What a greasy, lysine-edged groove asks of a small binder

How does a small protein hold a surface that is mostly greasy but dotted with charge? The target is a pentatricopeptide repeat-containing protein, a member of a family known for binding RNA. The patch considered here offers oily and aromatic side chains (I11, L14, F40, L44, L48, F71, F106), with polar groups (S9, T12, S43) and charged ones (D38, K15, K78) among them. A binder must cover the oily parts without leaving the charged and polar ones unsatisfied.

The binder is a minibinder of 66 residues with three helices. Each trial applies its changes to the best design so far. All structures and binding changes described here are a computational model's predictions, not laboratory observations.

Target sequence: MHGLGSGASIITFLKACKSSEQLKQVHASIIYRGLEQDQFLISLFIPLSHTLSTLSYTSSVFLRVLTPSTFLWNTLIKSHCHNNCFSQTLTVFARMKAHGVLPDTFTYPSVIKAYCTTCMLRKGKSLHGSAFRCGVHRDLYVATSLVNMYGKFEHIADARRVFDGMSKRSVVS

Starting binder sequence: MTLSEILFRLLQRPDASREEVEKKFEAAKTDGSFSEEELAMMEFVLDYMDDISPGLRAVMERELKK

Predicted starting complex, target first:
């Protein structure tokens, strides 16, 4: 008898989830259907898991993905940051780098916010240097995040320098 | 290419234009429409995902209003 999950999509189950117990049943269904490596499906699961369950459980689901894409790393980072879990945001960022996955324009705004909110100016300045070396420092969203960070730390000259660079870089090769 | 595969790729593209998204979505339709599961997928993405390009957001919102 194969009555569980029969005829219903995983998306339907996700939309109906209201508790951590239901969420764990959906995850079990994902595993049963052989979909544990479907990174799009996992990227939908992560934000919901953060809402209904714990950081630990969400991390355990992510860790089952064998070669997480940059997108999936960014999904986890953004989910932690959105839920104000800033030290965990930074921990995931460090792990992302340790796995040799390069940050991109979607990574930096969340990490910048985490350093900004935890009052870690030196780390934020180091991240600005990293963005420069990777060639993403002039991306509109990255630059905006840097302006906000320097403004909050009252480093007005640095904020203005980044802001002025945004207007001069409307065409980038 | 399935809608799921298309969405996965487009969510990684901050510069995806509305025209590119429309072209890919039309190619993914079966009999000129999306299934209820595919529309639910779009709803879930709009509700829970940040950093959706303006083109992708606009096309998904239009599909859901039909």
């Amino acid at each position: 008898m194969h009555g569980l999950g029969s005829g219903a999509s995983i998306i339907t189950f996700l939309k109906a989830c209201k508790s951590s117990e239901q969420l764990k049943q959906v995850h079990a269904s994902i595993i049963y259907r052989g979909l544990e490596q479907d990174q799009f499906l996992i990227s939908l699961f992560i934000p919901l898991s953060h809402t209904l369950s714990t950081l630990s459980y969400t991390s355990s689901v992510f860790l089952r993905v064998l070669t997480p894409s940059t997108f999936l790393w960014n999904t986890l980072i953004k989910s932690h940051c959105h839920n104000n879990c800033f030290s965990q945001t930074l921990t995931v960022f460090a792990r992302m780098k340790a796995h040799g996955v390069l940050p991109d324009t979607f990574t930096y705004p969340s990490v910048i916010k985490a350093y900004c909110t935890t009052c870690m100016l030196r780390k934020g300045k180091s991240l600005h240097g990293s963005a420069f070396r990777c060639g993403v420092h002039r991306d509109l969203y990255v630059a905006t995040s840097l302006v906000n960070m320097y403004g909050k730390f009252e480093h007005i000259a640095d904020a203005r320098r980044v802001f002025d660079g945004m207007s001069k870089r409307s065409v980038v090769s | 290419m399935t809608l799921s595969e298309i969405l996965f790729r487009l969510l990684q593209r901050p510069d995806a234009s509305r025209e590119e998204v429309e072209k890919k979505f039309e190619a993914a339709k079966t009999d000129g429409s999306f299934s209820e599961e595919e529309l639910a997928m779009m709803e879930f993405v709009l509700d829970y995902m940040d950093d959706i390009s303006p083109g992708l957001r606009a096309v998904m919102e239009r599909e859901l209003k039909k």

The starting binder has no pose on the target that can be trusted, so its contacts are unknown at first.

Trial 1 makes two changes: P14T, in the loop after helix 1, and F44W, in helix 3. Would the P14T, F44W variant bind the target weaker than the best design so far, or stronger?

Result: Weaker, most likely, by the model's prediction. The best design so far stays as it was. Neither binder has a reliable pose, so no contact can explain the loss, and the two changes cannot be separated.

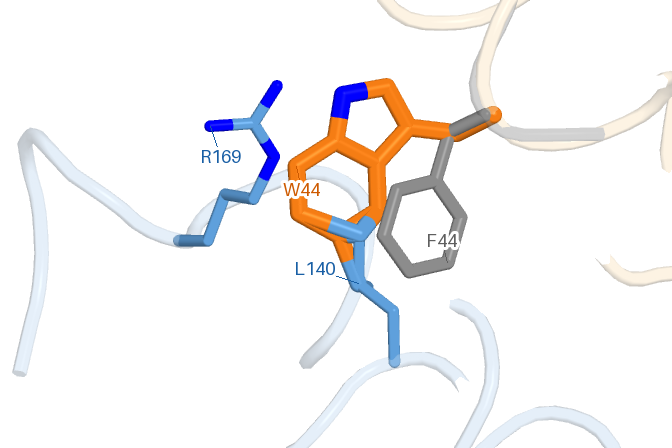
F44W, with the old side chain in gray, the new one in orange and target residues L140 and R169 in blue. Only one of the repeated predictions is pictured each time, with dashes for its possible hydrogen bonds; only those that persist from model to model count as bonds in the text.

Trial 2 changes F8A in helix 1, with M41E and E43L in helix 3. Do these changes reduce the binder's affinity for the target?

Result: Yes, predicted affinity seems to decrease, and the three changes are dropped. The contacts remain unknown before and after. One inference is that F8A costs binding by removing a large aromatic side chain, but M41E and E43L also shift the balance of charge and grease, and nothing here isolates any of them.

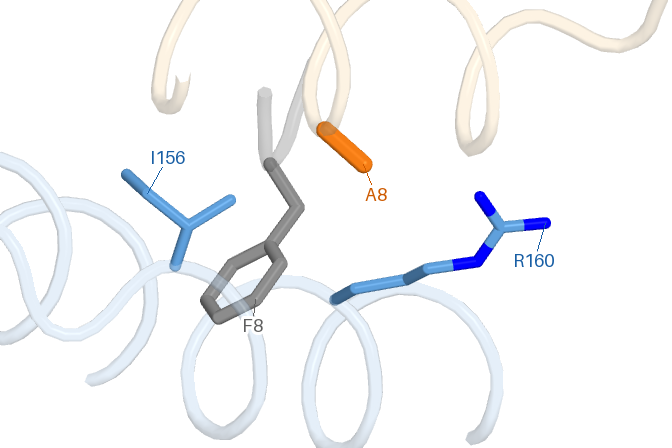
F8A, drawn with target residues I156 and R160.

Trial 3 pairs F44E, in helix 3, with D51K, in the loop after it. Does this variant retain less affinity for the target than the best design so far?

Result: Yes, it is predicted to retain less, so neither change is kept. There is still no dependable pose on either side. Perhaps a charged glutamate is a poor substitute for an oily phenylalanine at 44, though D51K, which reverses a charge, could matter as much.

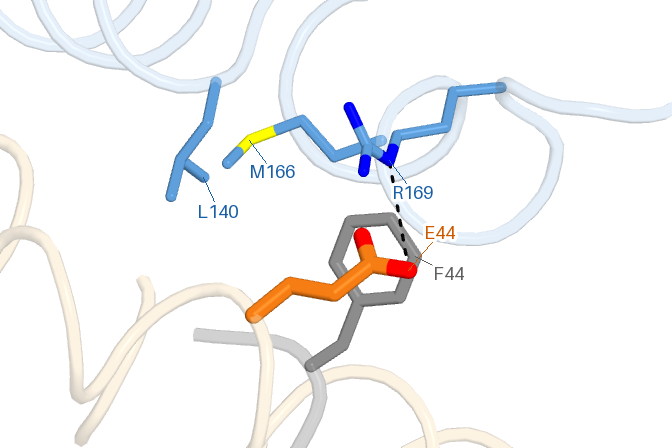
F44E, drawn with target residues L140, M166 and R169.

Trial 4 changes E43Y in helix 3, and M49Q and D50E in the loop that follows. Would the variant bind weaker than the best design so far, or stronger?

Result: Weaker, most likely, as modelled. The best design so far is unchanged. Without a trustworthy pose for either binder, the contacts offer no reason.

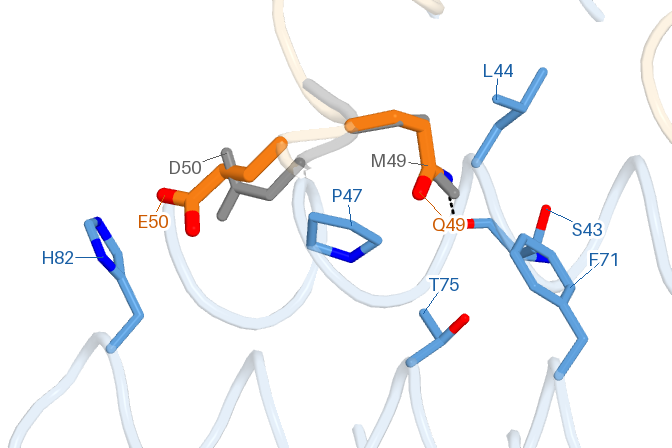
M49Q and D50E, drawn with target residues S43, L44, P47, F71, T75 and H82.

Trial 5 is a single change, M49H, in the same loop. Does M49H reduce the binder's affinity for the target?

Result: No, predicted affinity seems to increase, and M49H is carried forward. What M49 touched is unknown, but H49 now rests against the target's F71. A plausible reason is that histidine's flat aromatic ring suits a phenylalanine neighbor.

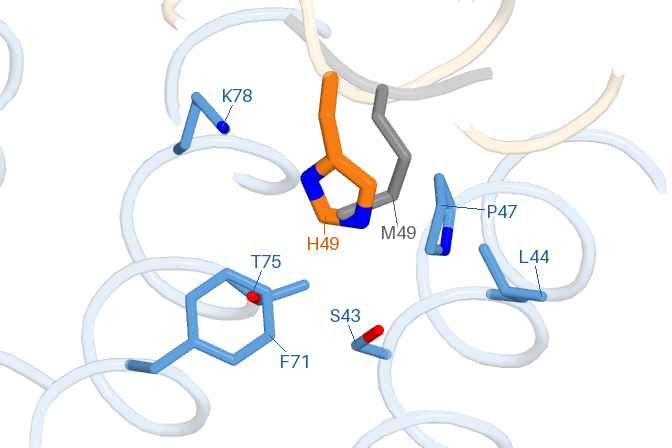
M49H, drawn with target residues S43, L44, P47, F71, T75 and K78.

Trial 6 makes two changes in helix 3, E38S and A40W. Does the variant retain less affinity for the target than the best design so far?

Result: Yes, it is predicted to retain less, and both changes are dropped. Position 38 has no lasting contact with the target in either version. A40 only grazes the target's I11 and K15, while W40 lies against I11, T12 and K15. Elsewhere, the binder's E37 gains a hydrogen bond to S9, and the backbone of its I52 gains one to Y141. These added contacts do not explain the loss.

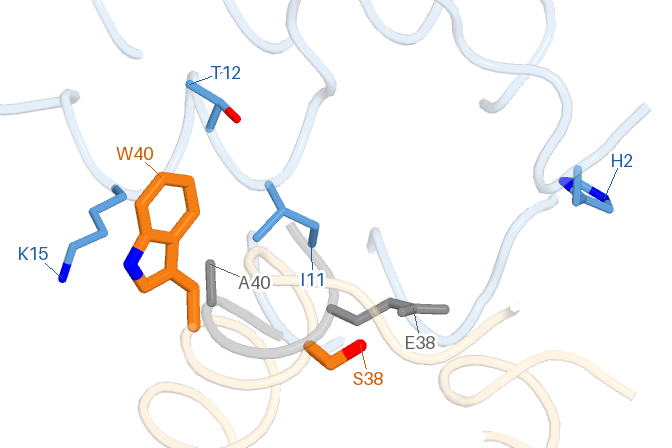
A40W and E38S, drawn with target residues H2, I11, T12 and K15.

Trial 7 changes Q12A in helix 1, A28E in helix 2 and E43F in helix 3. Would the variant bind weaker than the best design so far, or stronger?

Result: Weaker, most likely, and by a large predicted margin. The best design so far stands. In it, Q12 touches the target's F71, A28 has no lasting contact, and E43 forms a salt bridge with K15. The variant loses any reliable pose. E43F takes away the negative charge facing K15, which may contribute, though the three changes came together.

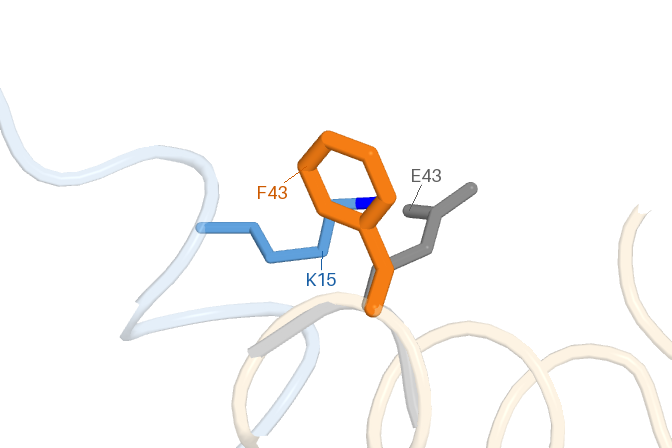
E43F, drawn with target residue K15.

Trial 8 is one small change in helix 1, I6V. Does I6V reduce the binder's affinity for the target?

Result: No, predicted affinity seems steady, at about the same level. The best design so far is kept without I6V. Neither side chain holds a lasting contact with the target, so trimming one carbon there plausibly matters little. The binder's D51 does come to rest against K78, with no clear effect.

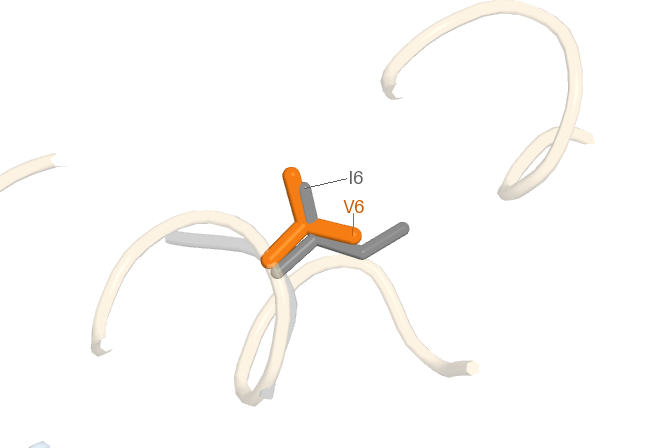
I6V, with no target residue close enough to be drawn.

Trial 9 changes S4W and F8N in helix 1, and F44W in helix 3. Does the variant retain less affinity for the target than the best design so far?

Result: Yes, far less is predicted to remain, and all three changes are dropped. Before, S4 touches the target's F40; F8 covers Q39, F40 and F71; and F44 sits among I11, L14, K15 and L44. Afterward no pose can be trusted. One inference is that N8, small and polar, cannot replace an aromatic ring against F40 and F71, but the other changes may share the blame.

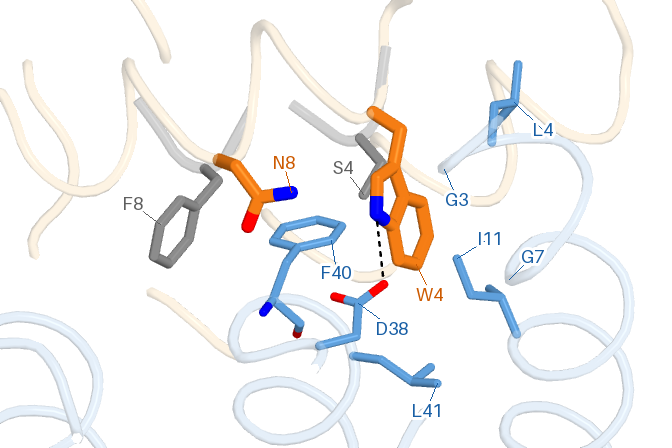
S4W and F8N, drawn with target residues G3, L4, G7, I11, D38, F40 and L41.

Trial 10 changes P14W in the loop after helix 1, with A40E and F44L in helix 3. Would the variant bind weaker than the best design so far, or stronger?

Result: Stronger, most likely, and by a large predicted margin. All three changes are carried forward. W14 keeps the contact with the target's F106 and adds Y141. A40 only grazed I11 and K15, whereas E40 hydrogen-bonds to T12 and lies along K15. L44 keeps all four of F44's neighbors. Elsewhere, the binder's E37 reaches I11, D47 forms a salt bridge with K15, and Y48 meets L48. A negative charge at 40 plausibly suits K15, but the gain belongs to the set.

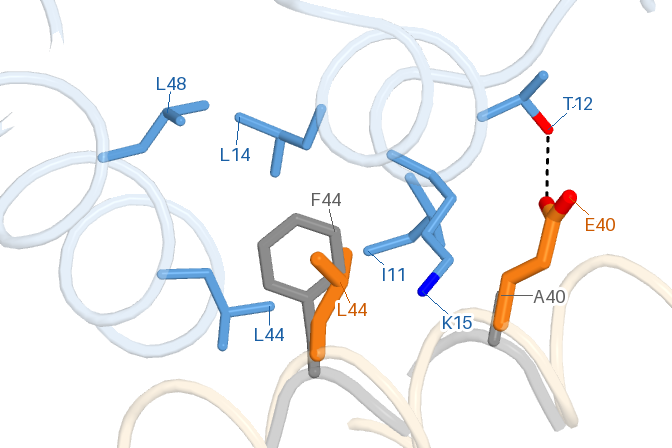
F44L and A40E, drawn with target residues I11, T12, L14, K15, L44 and L48.

Trial 11 changes W14P, restoring the original residue, and H49F, both in loops. Do these changes reduce the binder's affinity for the target?

Result: Yes, predicted affinity seems to decrease, and by a lot. W14 and H49 stay. P14 keeps F106 but loses Y141. H49 hydrogen-bonds to the side chain and backbone of the target's S43 and sits against S43 and F71; F49 keeps the packing but has no hydrogen bond. Phenylalanine's side chain cannot form such bonds, a likely part of the loss.

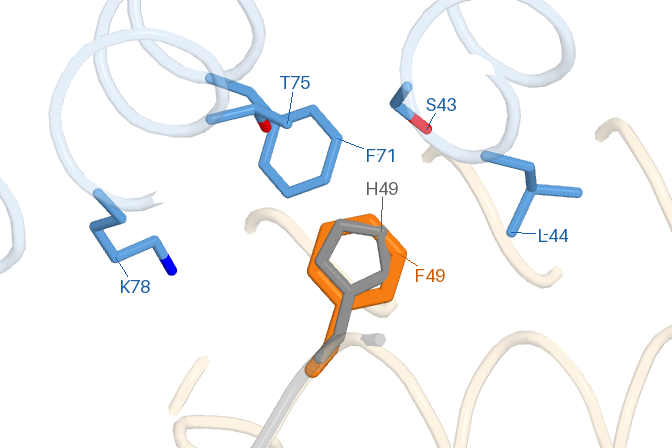
H49F, drawn with target residues S43, L44, F71, T75 and K78.

Trial 12 changes F8H in helix 1 and, again, W14P. Does the variant retain less affinity for the target than the best design so far?

Result: No, it is predicted to hold more, and both changes are carried forward. H8 still covers the target's F40 and F71 but leaves Q39, and P14 touches F106 without Y141. Fewer contacts accompany a better prediction, so the contacts do not explain it. Since W14P is also present here, H49F becomes the likelier culprit in trial 11.

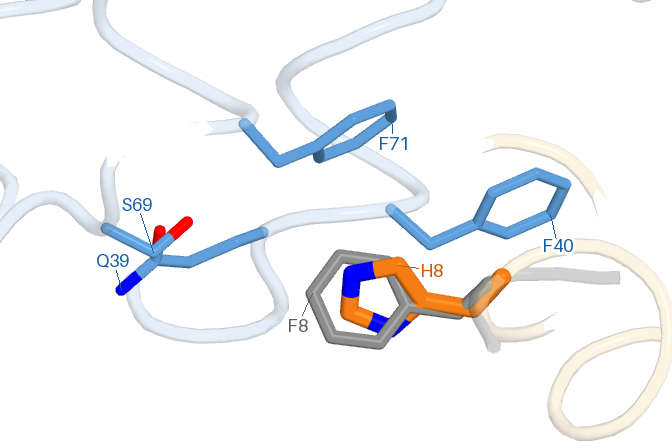
F8H, drawn with target residues Q39, F40, S69 and F71.

Trial 13 changes H8F back in helix 1, with D47E and Y48P near the end of helix 3. Would the variant bind weaker than the best design so far, or stronger?

Result: Weaker, most likely, and by a large predicted margin. The best design so far stays put. F8 regains the target's Q39, but E47 loses D47's salt bridge with K15, and P48 keeps P47 while losing L48. Nearby, H49 loses S43 and F71, and D51 loses K78. Proline tends to disrupt helices, which may have disturbed these neighbors, though no change is isolated.

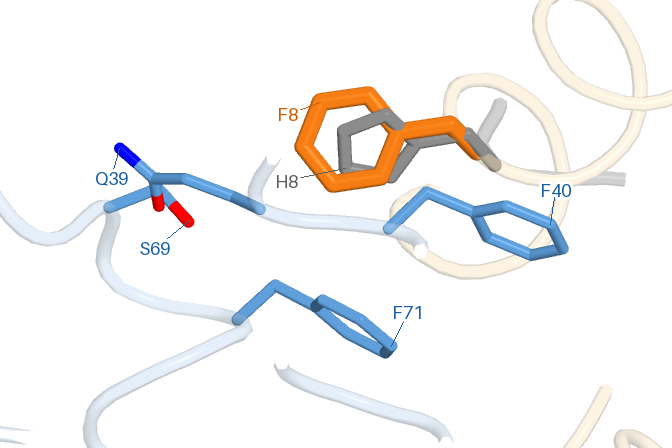
H8F, drawn with target residues Q39, F40, S69 and F71.

Trial 14 makes two changes in helix 1, S4Q and L11I. Do they reduce the binder's affinity for the target?

Result: No, predicted affinity seems to increase, and both are carried forward. Q4 keeps S4's contact with the target's F40 and adds a hydrogen bond to D38. I11 touches F40 and F71, just as L11 did. Glutamine's longer, polar side chain plausibly helps, but the two changes were not tested apart.

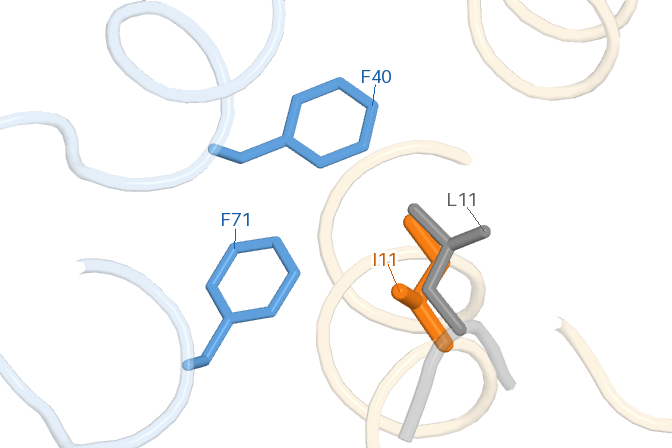
L11I, drawn with target residues F40 and F71.

Trial 15 changes D47E and Y48R in helix 3, and H49L in the loop after it. Does the variant retain less affinity for the target than the best design so far?

Result: Yes, far less is predicted to remain, and the changes are dropped. E47 forms a salt bridge with the target's K15, which D47 only brushed. R48 keeps Y48's contacts with P47 and L48, adding L44 and a hydrogen bond to its backbone. L49, however, gives up H49's hydrogen bond to S43, and H8 and D51 lose F71 and K78. Leucine's inability to hydrogen-bond may outweigh the gains.

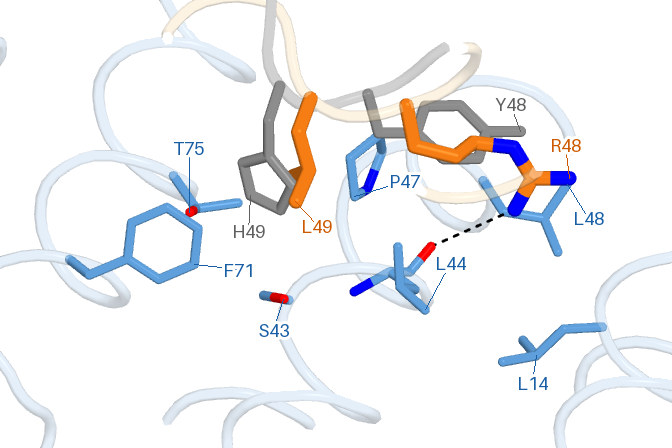
H49L and Y48R, drawn with target residues L14, S43, L44, P47, L48, F71 and T75.

Trial 16 makes three changes in helix 3: E40D, E43P and D47E. Would the variant bind weaker than the best design so far, or stronger?

Result: Weaker, most likely, and by a large predicted margin. The best design so far is unchanged. D40 gains a salt bridge with the target's K15 but loses the hydrogen bond to T12. P43 loses E43's salt bridge with K15, E47 holds nothing, and E37 lets go of S9 and I11. Proline has no charge to offer K15, a likely but unisolated cost.

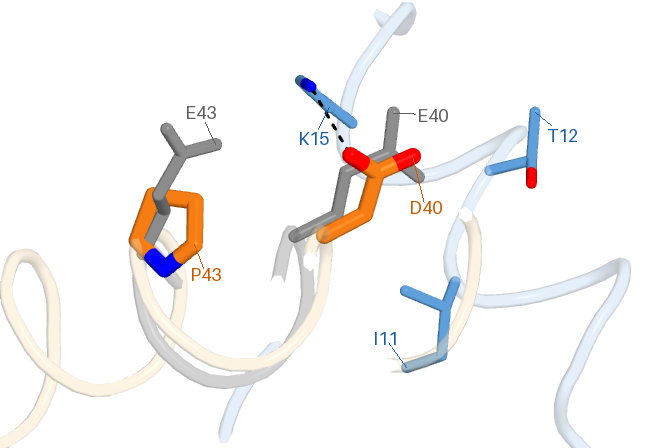
E40D and E43P, drawn with target residues I11, T12 and K15.

Trial 17 changes L7F in helix 1 and Y48F in helix 3. Do they reduce the binder's affinity for the target?

Result: Yes, predicted affinity seems to decrease, and by a lot, so neither is kept. F7 still meets the target's F40, and F48 still meets P47 and L48. D50 even gains a salt bridge with K78. But H8 loses F71, and E40 and E43 no longer lie against K15. The bulkier F7 may crowd its surroundings, though the contacts do not settle which change matters.

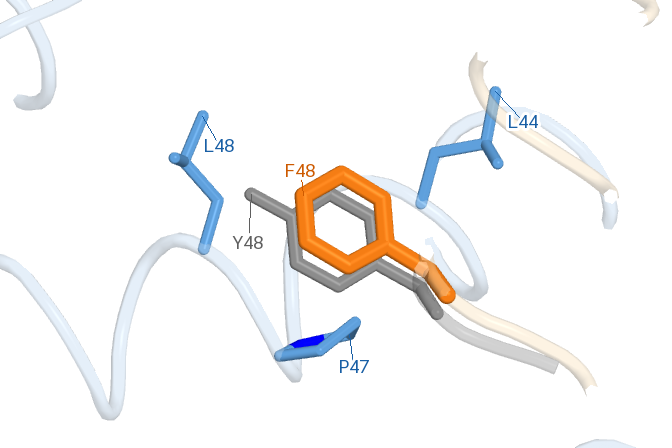
Y48F, drawn with target residues L44, P47 and L48.

The overall best is therefore the design from trial 14, predicted to bind far better than the start. It differs from the start by S4Q, F8H, L11I, A40E, F44L and M49H.

Final binder sequence: MTLQEILHRLIQRPDASREEVEKKFEAAKTDGSFSEEELEMMELVLDYHDDISPGLRAVMERELKK

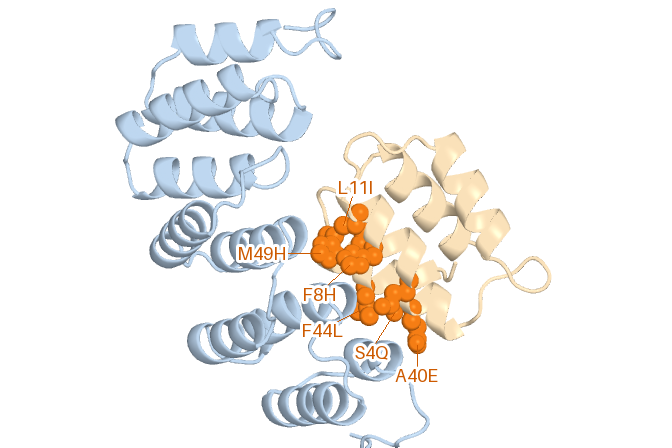
The whole final complex, with the target pale blue, the binder pale orange and the side chains that differ from the start as orange spheres.

What does this target want from a binder? The predictions favor a helix 1 that covers F40 and F71 with oily or aromatic side chains at 7, 8 and 11, plus a polar residue at 4 that can reach D38. At 8, histidine is in the best design, while alanine and asparagine appear only in weaker sets.

In helix 3, they favor glutamate at 40 and 43 beside K15, with E40 also bonding to T12 and E37 to S9. Every uncharged replacement tried at 43 came with a predicted loss, though always alongside other changes. Leucine at 44 fits the oily pocket of I11, L14 and L44, and tyrosine at 48 covers P47 and L48.

In the loop after helix 3, histidine at 49 is the best supported choice: it improved the prediction alone, and it pairs an aromatic ring for F71 with a hydrogen bond to S43. D51 adds a salt bridge with K78.

What to avoid, on present evidence, is proline at 43 or 48, loss of the negative charge at 43, and a purely oily side chain at 49. Extra contacts alone are a poor guide, as A40W shows. Most of these lessons rest on changes made together, so they are best treated as leads to test one at a time.